Mutating an antibody Fv against a bacterial DNA protection protein

The target is a bacterial DNA starvation/stationary phase protection protein.

Target sequence: MEPLDNGLEEQNLQGIVDSLNKLLADEHVLYVKTRNYHWNVTGPRFHPLHVFFEEQYDELAEIIDEVAENVRQFGGFACGTMAEFTSLARLKEEPGNLPDEDGMIASLVEDHEAVIRQLRDDIEQADGEFEAADAADFLTAVLEKHNKMAWMLRSHLTGKPGGGDVNGGSPDKGGRKVRK

Starting Fv, with each chain numbered sequentially: VH: QVQLVQSGAEVKKPGASVKVSCKASGYTSIRQVISWVRQAPGQGIEWMGWIKIKNGKTNYAQKVQGRVTMTTDRSTSTAYMDLRSLRSDDTAVYYCARGRFLEDDDKTYFLGMYVWGQGTTVTVSS VL: DVVMTQSPLSLPVTLGQPASISCRSSQSLLDSDGRNYLNWFQQRPGQSPRRLIYKASRRRSGVPDRFSGSGSGTDFTLKISRVEAEDVGFYYCMQNFTARFTFGGGTKVEIK

This is the structural model for those sequences.
């Protein structure tokens, strides 16, 4: 940890830095997965999904930079190697598994939702445990971006006949349950 | 580092009103929630309600509904709790506490009461 | 509103011995995110309450590791592995699962 005097104890600074580096790792896994799907999508929605996945990973790249720079602002060093990302990430990769269009969308929704759930925990920890309301506000902004990205992904599924709950692994015929 | 500083002790007669202030120092955020609780002498903690800083939305405990108004002034980082038509059983220490809210897909999450004010003693006696 | 019931109401403990406080809710506090929205507060004599535990088992920074929370759904426990003189006071559980927060009735911990 680099020395700084911003009113936070070193233990709390280290806690924030650790939380941000784990998020940074998850964001890289999700970024690479979204790029993989951009390269490899096939089917009747090829062009709109190819463009849409690119827009999504461009947004993730901006989030990645902001998270890494926040690690630096709190006195830490950002993780920056593939080995560190795979070691710290909570998201799981599935090498060699390439789903169809709806499978790609559902898989990305699942990962965005996992990141969202983790962000809610991280926000409470930052504010309520580490006494860093500024870190909590930053993480809340990241949460809101993921909510928007996940909503846009889910919308590709909710327009299908016979909707179902694809998050639960249901054998429903091509639909996704709309929450709200 | 965030602190909550409350206004000083008050002595009131039955039927009067009291307005307790709660001023925040340090980093503040529109995503914060100020909760108010009270504790009668020798008794437990009773939740009175909360107010969201962002839009002033409130939720009041049923026992005090109709007698309480919670407000904020963002320019001074101060929350207020106004309790009207005071009774002797409103004698208590009144605390403010700060948490956070999140809005997510289909829920509002209230995270909370991390930071507490020092308390304000309100005595209601004839 | 969710009713929170604590037991015991009074807990005399010998210094250095463990203490255990129970909290039961009238409905499950386990959300679809897999988290229990249950908090534990400590109030030392003459002081404001402070939060010890959130999400049933997560200790706030600066809280000694002799404090631990456990439980899920409707039944929760706060444990102090070795009671110290500074642990004297009242302990409250509180649910924030609903927007209308509710507290348990409190447990007085005292040295006998």
């Amino acid at each position: 940890m680099e020395p700084l005097d911003n009113g936070l104890e070193e233990q709390n600074l280290q806690g924030i830095v650790d939380s941000l580096n784990k998020l940074l790792a998850d964001e890289h896994v999700l970024y690479v997965k979204t790029r993989n799907y951009h390269w490899n999508v096939t089917g009747p929605r090829f062009h709109p999904l190819h463009v849409f996945f690119e827009e999504q990973y461009d947004e993730l790249a901006e989030i990645i930079d902001e998270v890494a720079e926040n690690v630096r602002q709190f006195g830490g060093f950002a993780c920056g190697t593939m080995a560190e990302f795979t070691s710290l990430a909570r998201l799981k990769e599935e090498p060699g598994n390439l789903p169809d269009e709806d499978g790609m969308i559902a898989s990305l929704v699942e990962d965005h939702e996992a990141v969202i759930r983790q962000l809610r925990d991280d926000i409470e920890q930052a504010d309520g445990e580490f006494e860093a309301a500024d870190a909590a506000d930053f993480l809340t902004a990241v949460l809101e971006k993921h909510n928007k990205m996940a909503w846009m992904l889910r919308s590709h599924l909710t327009g299908k006949p016979g909707g179902g709950d694809v998050n639960g692994g249901s054998p429903d015929k091509g639909g996704r349950k709309v929450r709200k | 580092q965030v602190q909550l500083v409350q206004s000083g002790a008050e002595v009131k007669k039955p039927g009067a009103s009291v307005k307790v202030s709660c001023k925040a120092s340090g980093y503040t955020s529109i995503r914060q929630v100020i909760s108010w609780v009270r504790q009668a002498p020798g008794q437990g903690i009773e939740w009175m309600g909360w107010i969201k800083i962002k839009n002033g939305k409130t939720n009041y405990a049923q026992k005090v509904q109709g007698r309480v108004t919670m407000t904020t002034d963002r320019s001074t980082s101060t929350a207020y709790m106004d309790l009207r038509s005071l009774r002797s059983d409103d004698t208590a220490v009144y605390y403010c506490a700060r948490g956070r809210f999140l809005e997510d897909d289909d829920k509002t999450y209230f995270l909370g009461m991390y930071v507490w004010g020092q308390g304000t003693t309100v005595t209601v006696s004839s | 509103d969710v009713v929170m019931t604590q037991s015991p109401l009074s807990l005399p403990v010998t210094l250095g011995q463990p203490a255990s406080i129970s909290c039961r809710s009238s409905q499950s506090l386990l959300d679809s995110d897999g988290r229990n929205y249950l908090n534990w507060f400590q109030q030392r004599p003459g002081q404001s309450p402070r939060r010890l535990i959130y999400k049933a088992s997560r200790r706030r920074s600066g809280v000694p590791d002799r404090f631990s929370g456990s439980g899920s759904g409707t039944d929760f426990t706060l444990k102090i592995s070795r009671v110290e003189a500074e642990d004297v006071g009242f302990y409250y559980c509180m649910q924030n699962f609903t927007a209308r927060f509710t507290f348990g009735g409190g447990t007085k911990v005292e040295i006998k």

All structures and outcomes described here are predicted by a model, and none comes from an experiment.

The first variant combines heavy-chain S29E with light-chain Y54H. S29 hydrogen-bonds to target D137, while Y54 rests against target E124 and E129 and hydrogen-bonds to the latter. By the model, the variant is far less likely to bind than the starting design. It cannot be placed reliably on the target, so its contacts are unknown. A glutamate beside D137 would bring like charges together, and histidine may not reach as far as tyrosine, but the two effects cannot be separated.

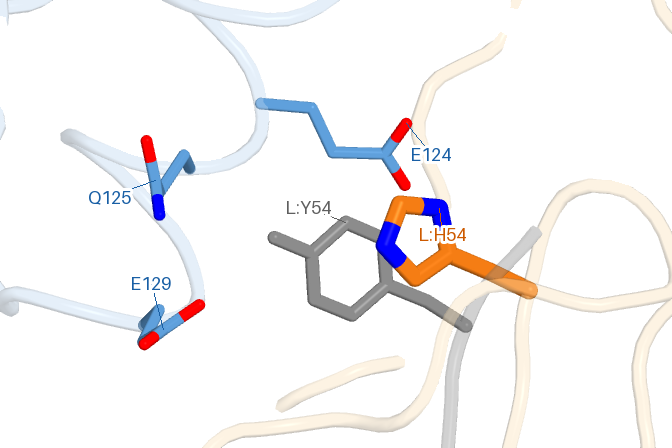
Light-chain Y54H near target E124, Q125 and E129, with the old side chain in gray, the new one in orange and target residues in blue. Dashes in these pictures mark polar contacts in a single prediction; only those that persist from model to model count as bonds in the text.

Next come heavy-chain Y109V and light-chain R58K. Y109 grazes target R120, and R58 forms a salt bridge with target D121. The predicted likelihood of binding is about the same, and the starting design remains the current lead. The pose shifts and V109 makes no lasting contact, but K58 keeps the bridge, which suggests that either basic side chain can serve D121.

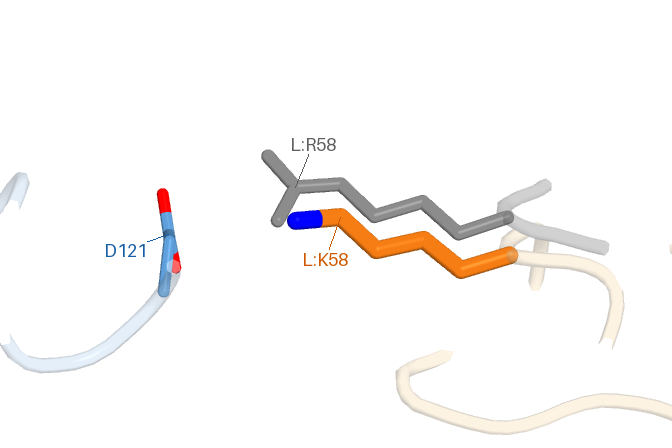
Light-chain R58K beside target D121.

Heavy-chain R31H replaces a CDR-H1 arginine that lies against target T140 and forms a salt bridge with target E144. The model finds this variant more likely to bind, and it becomes the current lead. H31 still touches T140 but gives up the bridge. Light-chain R60 also loses its bridge to target E131, and light-chain S61 its hydrogen bond to target N12. These losses do not explain the gain, though they suggest that those polar links are dispensable.

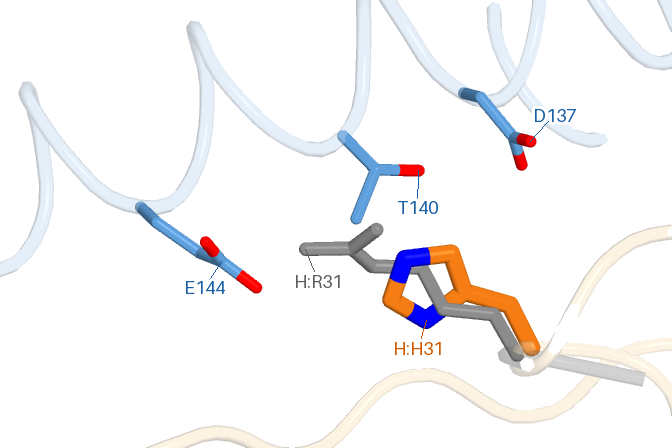
Heavy-chain R31H with target D137, T140 and E144.

Heavy-chain D105A and light-chain R60K are then made together. D105 only brushes target R179, and R60 hydrogen-bonds to the backbone of target G128. Binding becomes more likely in the model, so both mutations join R31H in the current lead. In a shifted pose, A105 grazes target N147, K60 lies against target E129, and light-chain S61 gains a backbone hydrogen bond to E129. A better fit around E129 may help, as may removing an acid near a largely acidic surface, but neither mutation can be credited alone.

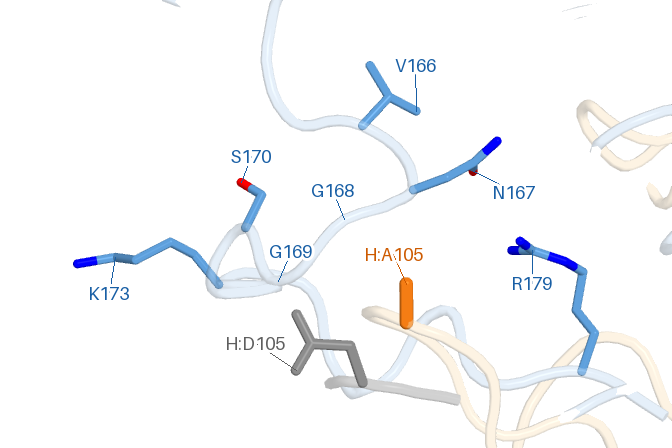
Heavy-chain D105A with target residues including V166, N167, K173 and R179.

Light-chain T98V alters a CDR-L3 residue with no persistent target contact. The variant is about as likely to bind as the current lead, by the model, and is not kept. Valine makes no lasting contact either, so trading a hydroxyl for a methyl group here probably goes unnoticed by the target.

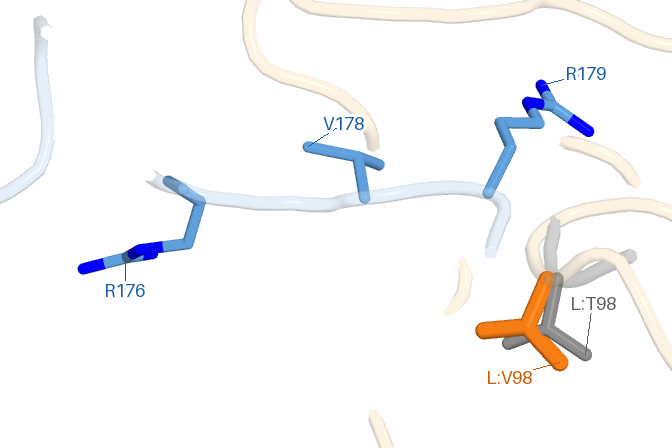
Light-chain T98V with target R176, V178 and R179.

The next variant carries light-chain D33R and F97Y. D33, in CDR-L1, sits against target R117 and forms a salt bridge with target R120, whereas F97 has no regular partner on the target. The model rates the pair less likely to bind, and the current lead stands. R33 still touches R117 but now holds a positive charge close to R120, and Y97 remains out of contact. The pose moves, and light-chain R51 loses its bridge to target E124, while light-chain K60 gains one to target E131. Charge reversal beside the target's arginines is the likeliest cause, although it is not tested alone.

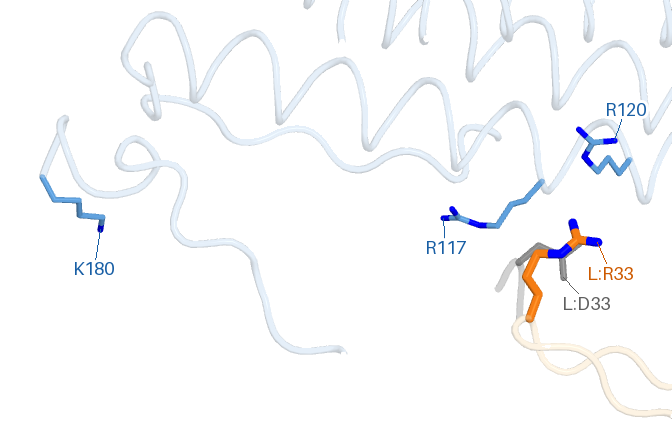
Light-chain D33R with target R117, R120 and K180.

Heavy-chain Y114K changes a CDR-H3 tyrosine that covers target D127 and G128 and hydrogen-bonds to D127. This variant is far less likely to bind, by the model, and is dropped. No dependable binding arrangement emerges. Lysine might seem a good partner for aspartate, but glycine leaves the helix surface open here, and a broad ring probably fits it much better than a flexible charged chain.

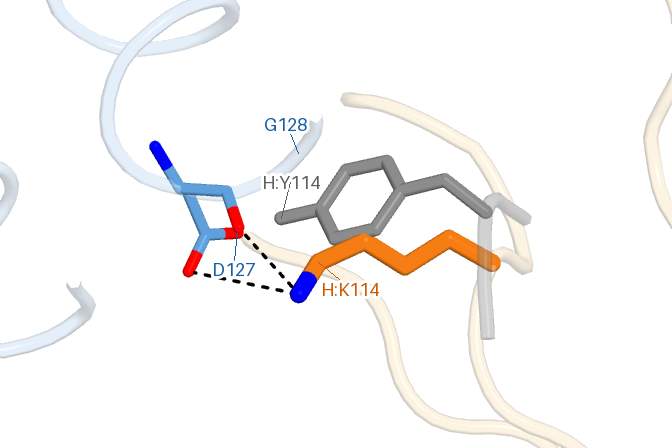
Heavy-chain Y114K with target D127 and G128.

Nearby, heavy-chain G112F adds a ring where glycine only just reaches target E124. Predicted binding becomes less likely, leaving the current lead in place. F112 finds no stable contact. Heavy-chain Y114 loses its hydrogen bond to target D127, light-chain S61 loses its backbone bond to target E129, and light-chain R58 no longer nestles against target D121. The loop may need glycine's small size or backbone freedom to position the surrounding residues.

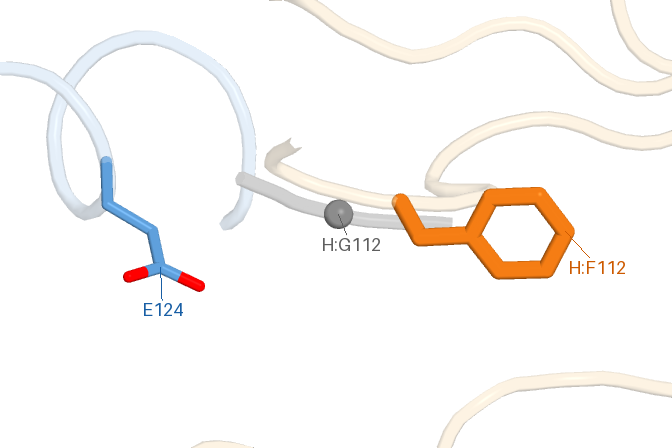
Heavy-chain G112F beside target E124.

Heavy-chain A105M is then paired with heavy-chain Y114K. A105 lightly touches target N147, and Y114 lies over target D127 and G128, hydrogen-bonded to D127. The model judges binding far less likely and again cannot settle on a placement. Since Y114K does as much by itself, the discarded variant says little about methionine at 105.

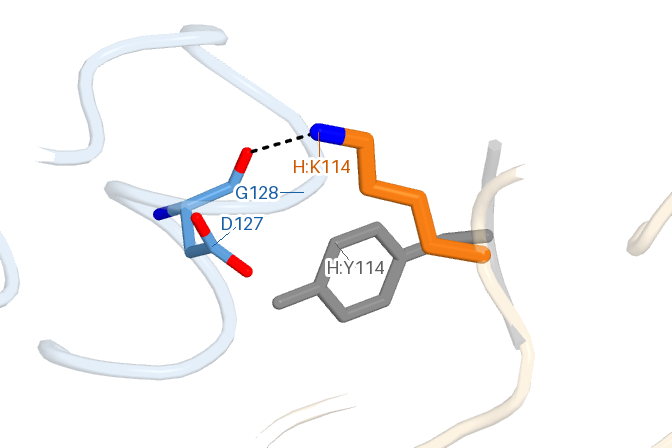
Heavy-chain Y114K, from the paired variant, with target D127 and G128.

Heavy-chain R100N removes a well-connected CDR-H3 arginine, which forms salt bridges with target D127 and D137, hydrogen-bonds to the backbone of target A133 and leans on target A136. The modelled likelihood of binding hardly changes, and the current lead keeps R100. N100 has only a hydrogen bond to D127. Heavy-chain D104 also loses its bridge to target R120, and heavy-chain L102 its contact with target T140. The contacts do not explain why so much can be lost at so little cost.

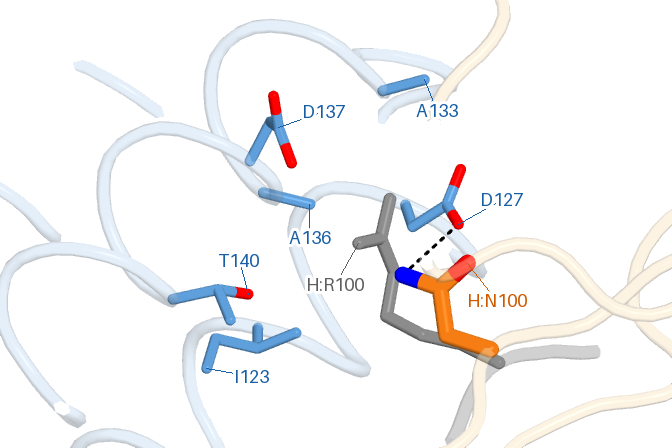
Heavy-chain R100N with target I123, D127, A133, A136, D137 and T140.

The following variant makes heavy-chain S29N and G112H. S29 hydrogen-bonds to target D137, and G112 skims target E124. By the model it is far less likely to bind, and it is set aside. N29 keeps the hydrogen bond and presses against D137, while H112 still only skims E124. The pose shifts, and light-chain S61 loses its backbone bond to target E129. The result echoes G112F and may again reflect bulk at 112, though S29N could add to the damage.

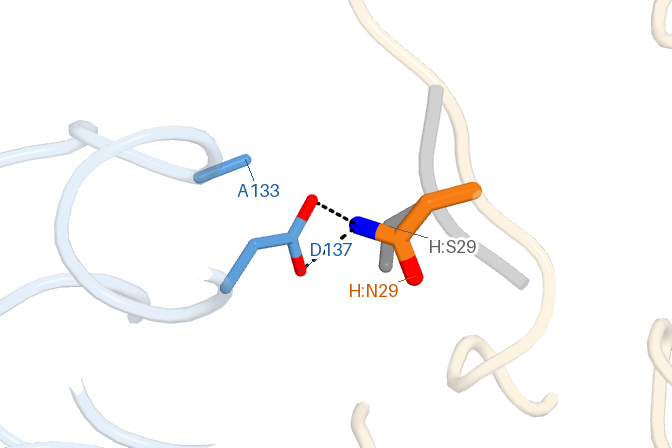
Heavy-chain S29N with target A133 and D137.

Heavy-chain F110R and light-chain F97L replace phenylalanines that make no sustained contact with the target. Binding is neither clearly more nor less likely in the model, and neither mutation is carried forward. The new residues also stay out of contact, which probably explains the tolerance, although heavy-chain D104 loses its bridge to target R120.

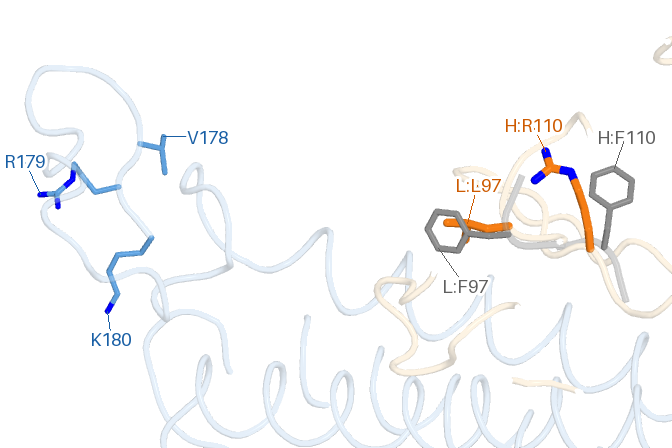
Heavy-chain F110R and light-chain F97L with target V178, R179 and K180.

Heavy-chain Y109T is combined with light-chain R35D. In the current lead, Y109 rests on target R120, and R35 forms a salt bridge with target D121 while lying near the like-charged target R117. The combination is far less likely to bind, according to the model, and is not retained. T109 only grazes R120, and D35 now sets a negative charge beside D121. As the pose shifts, light-chain D33 loses its bridge to R120 and light-chain Y54 its packing against target E129. Because valine at 109 was tolerated in an earlier variant, the charge reversal is the stronger suspect.

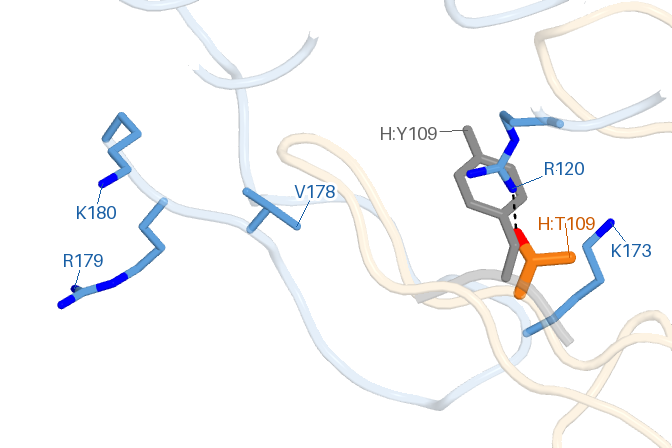
Heavy-chain Y109T with target R120, K173, V178, R179 and K180.

Heavy-chain T108I changes a CDR-H3 residue that has no consistent target contact. The model sees about the same likelihood of binding, so the current lead is unchanged. I108 makes only a glancing contact with target R179, apparently too little to matter.

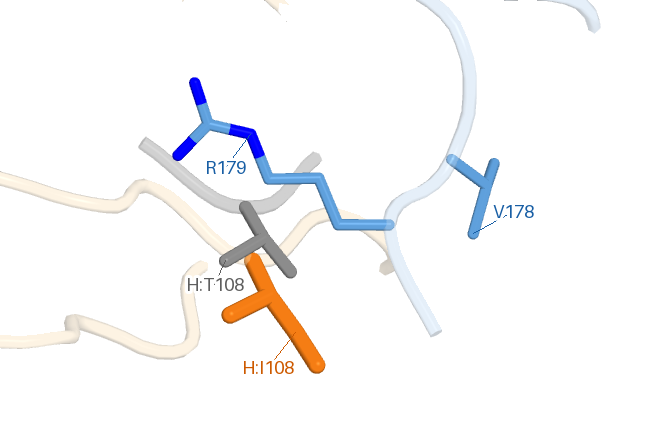
Heavy-chain T108I with target V178 and R179.

Heavy-chain D106G and G112I follow, the former at a residue with no lasting contact and the latter at the glycine that skims target E124. This variant is less likely to bind, by the model, and is left behind. Neither new residue holds on to the target. The result fits the other variants with a large side chain at 112, although a glycine at 106 might also loosen the loop.

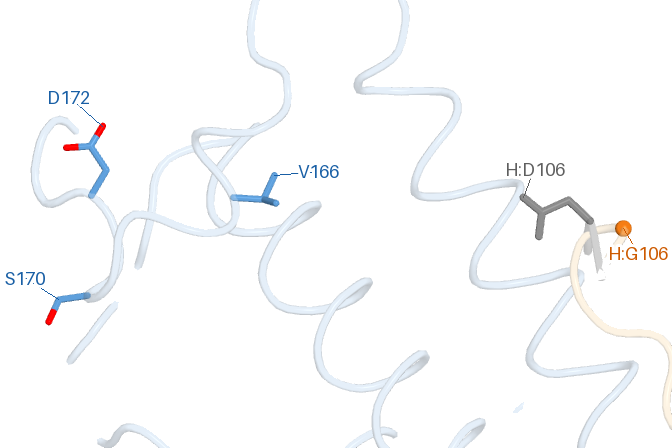
Heavy-chain D106G with target V166, S170 and D172.

Heavy-chain L102V and Y114F are made together. L102 lies against target R120, I123 and T140, while Y114 covers target D127 and G128 and hydrogen-bonds to D127. The model makes this variant more likely to bind, and it becomes the current lead with both mutations. V102 sits against target I123 and L143. F114 gives up the hydrogen bond but stays over D127 and G128 and also meets target E124, and heavy-chain R100 now lies along I123 and D127. Closer nonpolar packing may account for the gain, which belongs to the pair. Set beside Y114K, it suggests that the ring matters more than the hydroxyl.

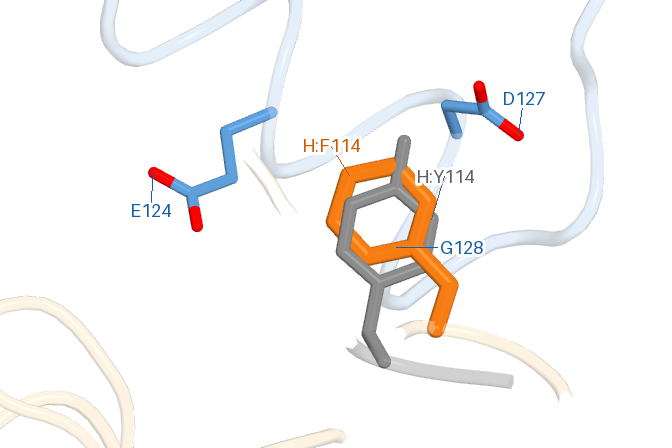
Heavy-chain Y114F with target E124, D127 and G128.

Heavy-chain R100N and D106G are then applied to this lead. R100 lies along target I123, D127 and A136, bridges to D127 and D137, and hydrogen-bonds to target T140, while D106 brushes target K177. Binding is far less likely in the model, and the current lead stays. N100 keeps only a hydrogen bond to D127, and G106 has no lasting contact. The pose shifts, with new hydrogen bonds from heavy-chain H31 to target E144 and from the heavy-chain E103 backbone to target N147. R100N was neutral earlier, so the arginine may matter more in the repacked interface, or D106G may be harmful alone or in combination.

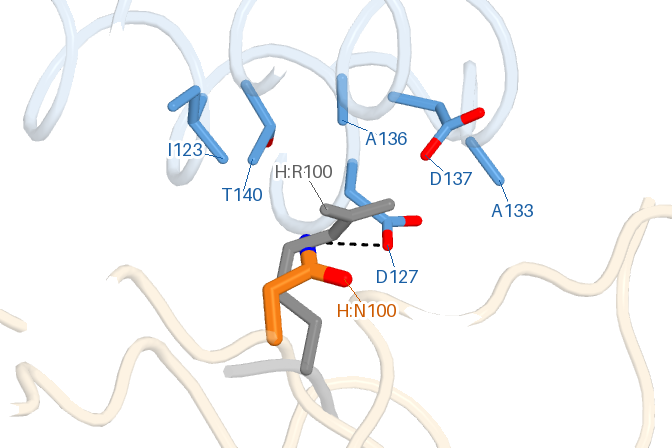
Heavy-chain R100N, from the paired variant, with target I123, D127, A133, A136, D137 and T140.

The best design overall carries heavy-chain R31H, L102V, D105A and Y114F, with light-chain R60K. By the model it is far more likely to bind than the starting design, and its interface is predicted with confidence.

Final sequence: VH: QVQLVQSGAEVKKPGASVKVSCKASGYTSIHQVISWVRQAPGQGIEWMGWIKIKNGKTNYAQKVQGRVTMTTDRSTSTAYMDLRSLRSDDTAVYYCARGRFVEDADKTYFLGMFVWGQGTTVTVSS VL: DVVMTQSPLSLPVTLGQPASISCRSSQSLLDSDGRNYLNWFQQRPGQSPRRLIYKASRRKSGVPDRFSGSGSGTDFTLKISRVEAEDVGFYYCMQNFTARFTFGGGTKVEIK

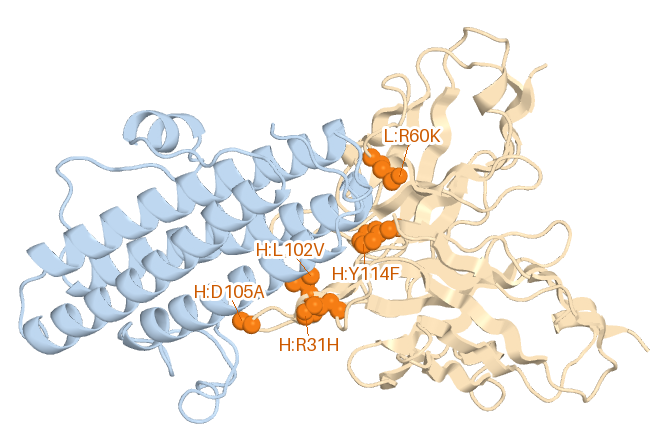
The whole final complex, with the target in pale blue, the binder in pale orange and side chains that differ from the start as orange spheres.

The predictions favor a binder that matches the charges along this mostly helical, acidic face. Light-chain R35, R51, K55 and R58 meet target D121 and E124, with lysine also tolerated at 58. Heavy-chain R98 and R100 meet target D127, and R100 reaches target D137 too, although its importance may depend on the surrounding residues. The basic target R120 takes acidic partners, light-chain D33 and heavy-chain D104.

Among the uncharged contacts, the predictions favor an aromatic ring at heavy-chain 114 over target D127 and G128, and a compact hydrophobic residue at heavy-chain 102 against target I123 and L143. Heavy-chain Y27 and S29 supply hydrogen bonds to target D137, and light-chain Y54, K60 and S61 gather around target E129. Histidine is preferred to arginine at heavy-chain 31, even at the cost of a salt bridge.

The clearest things to avoid are lysine at heavy-chain 114 and bulk in place of heavy-chain G112. Charge reversals at light-chain 33 and 35, an acid at heavy-chain 29 and glycine at heavy-chain 106 also look unfavorable, though each is seen only alongside another mutation. Positions with little contact, such as heavy-chain 108 and 110 and light-chain 98, accept the substitutions tried but offer no predicted gain.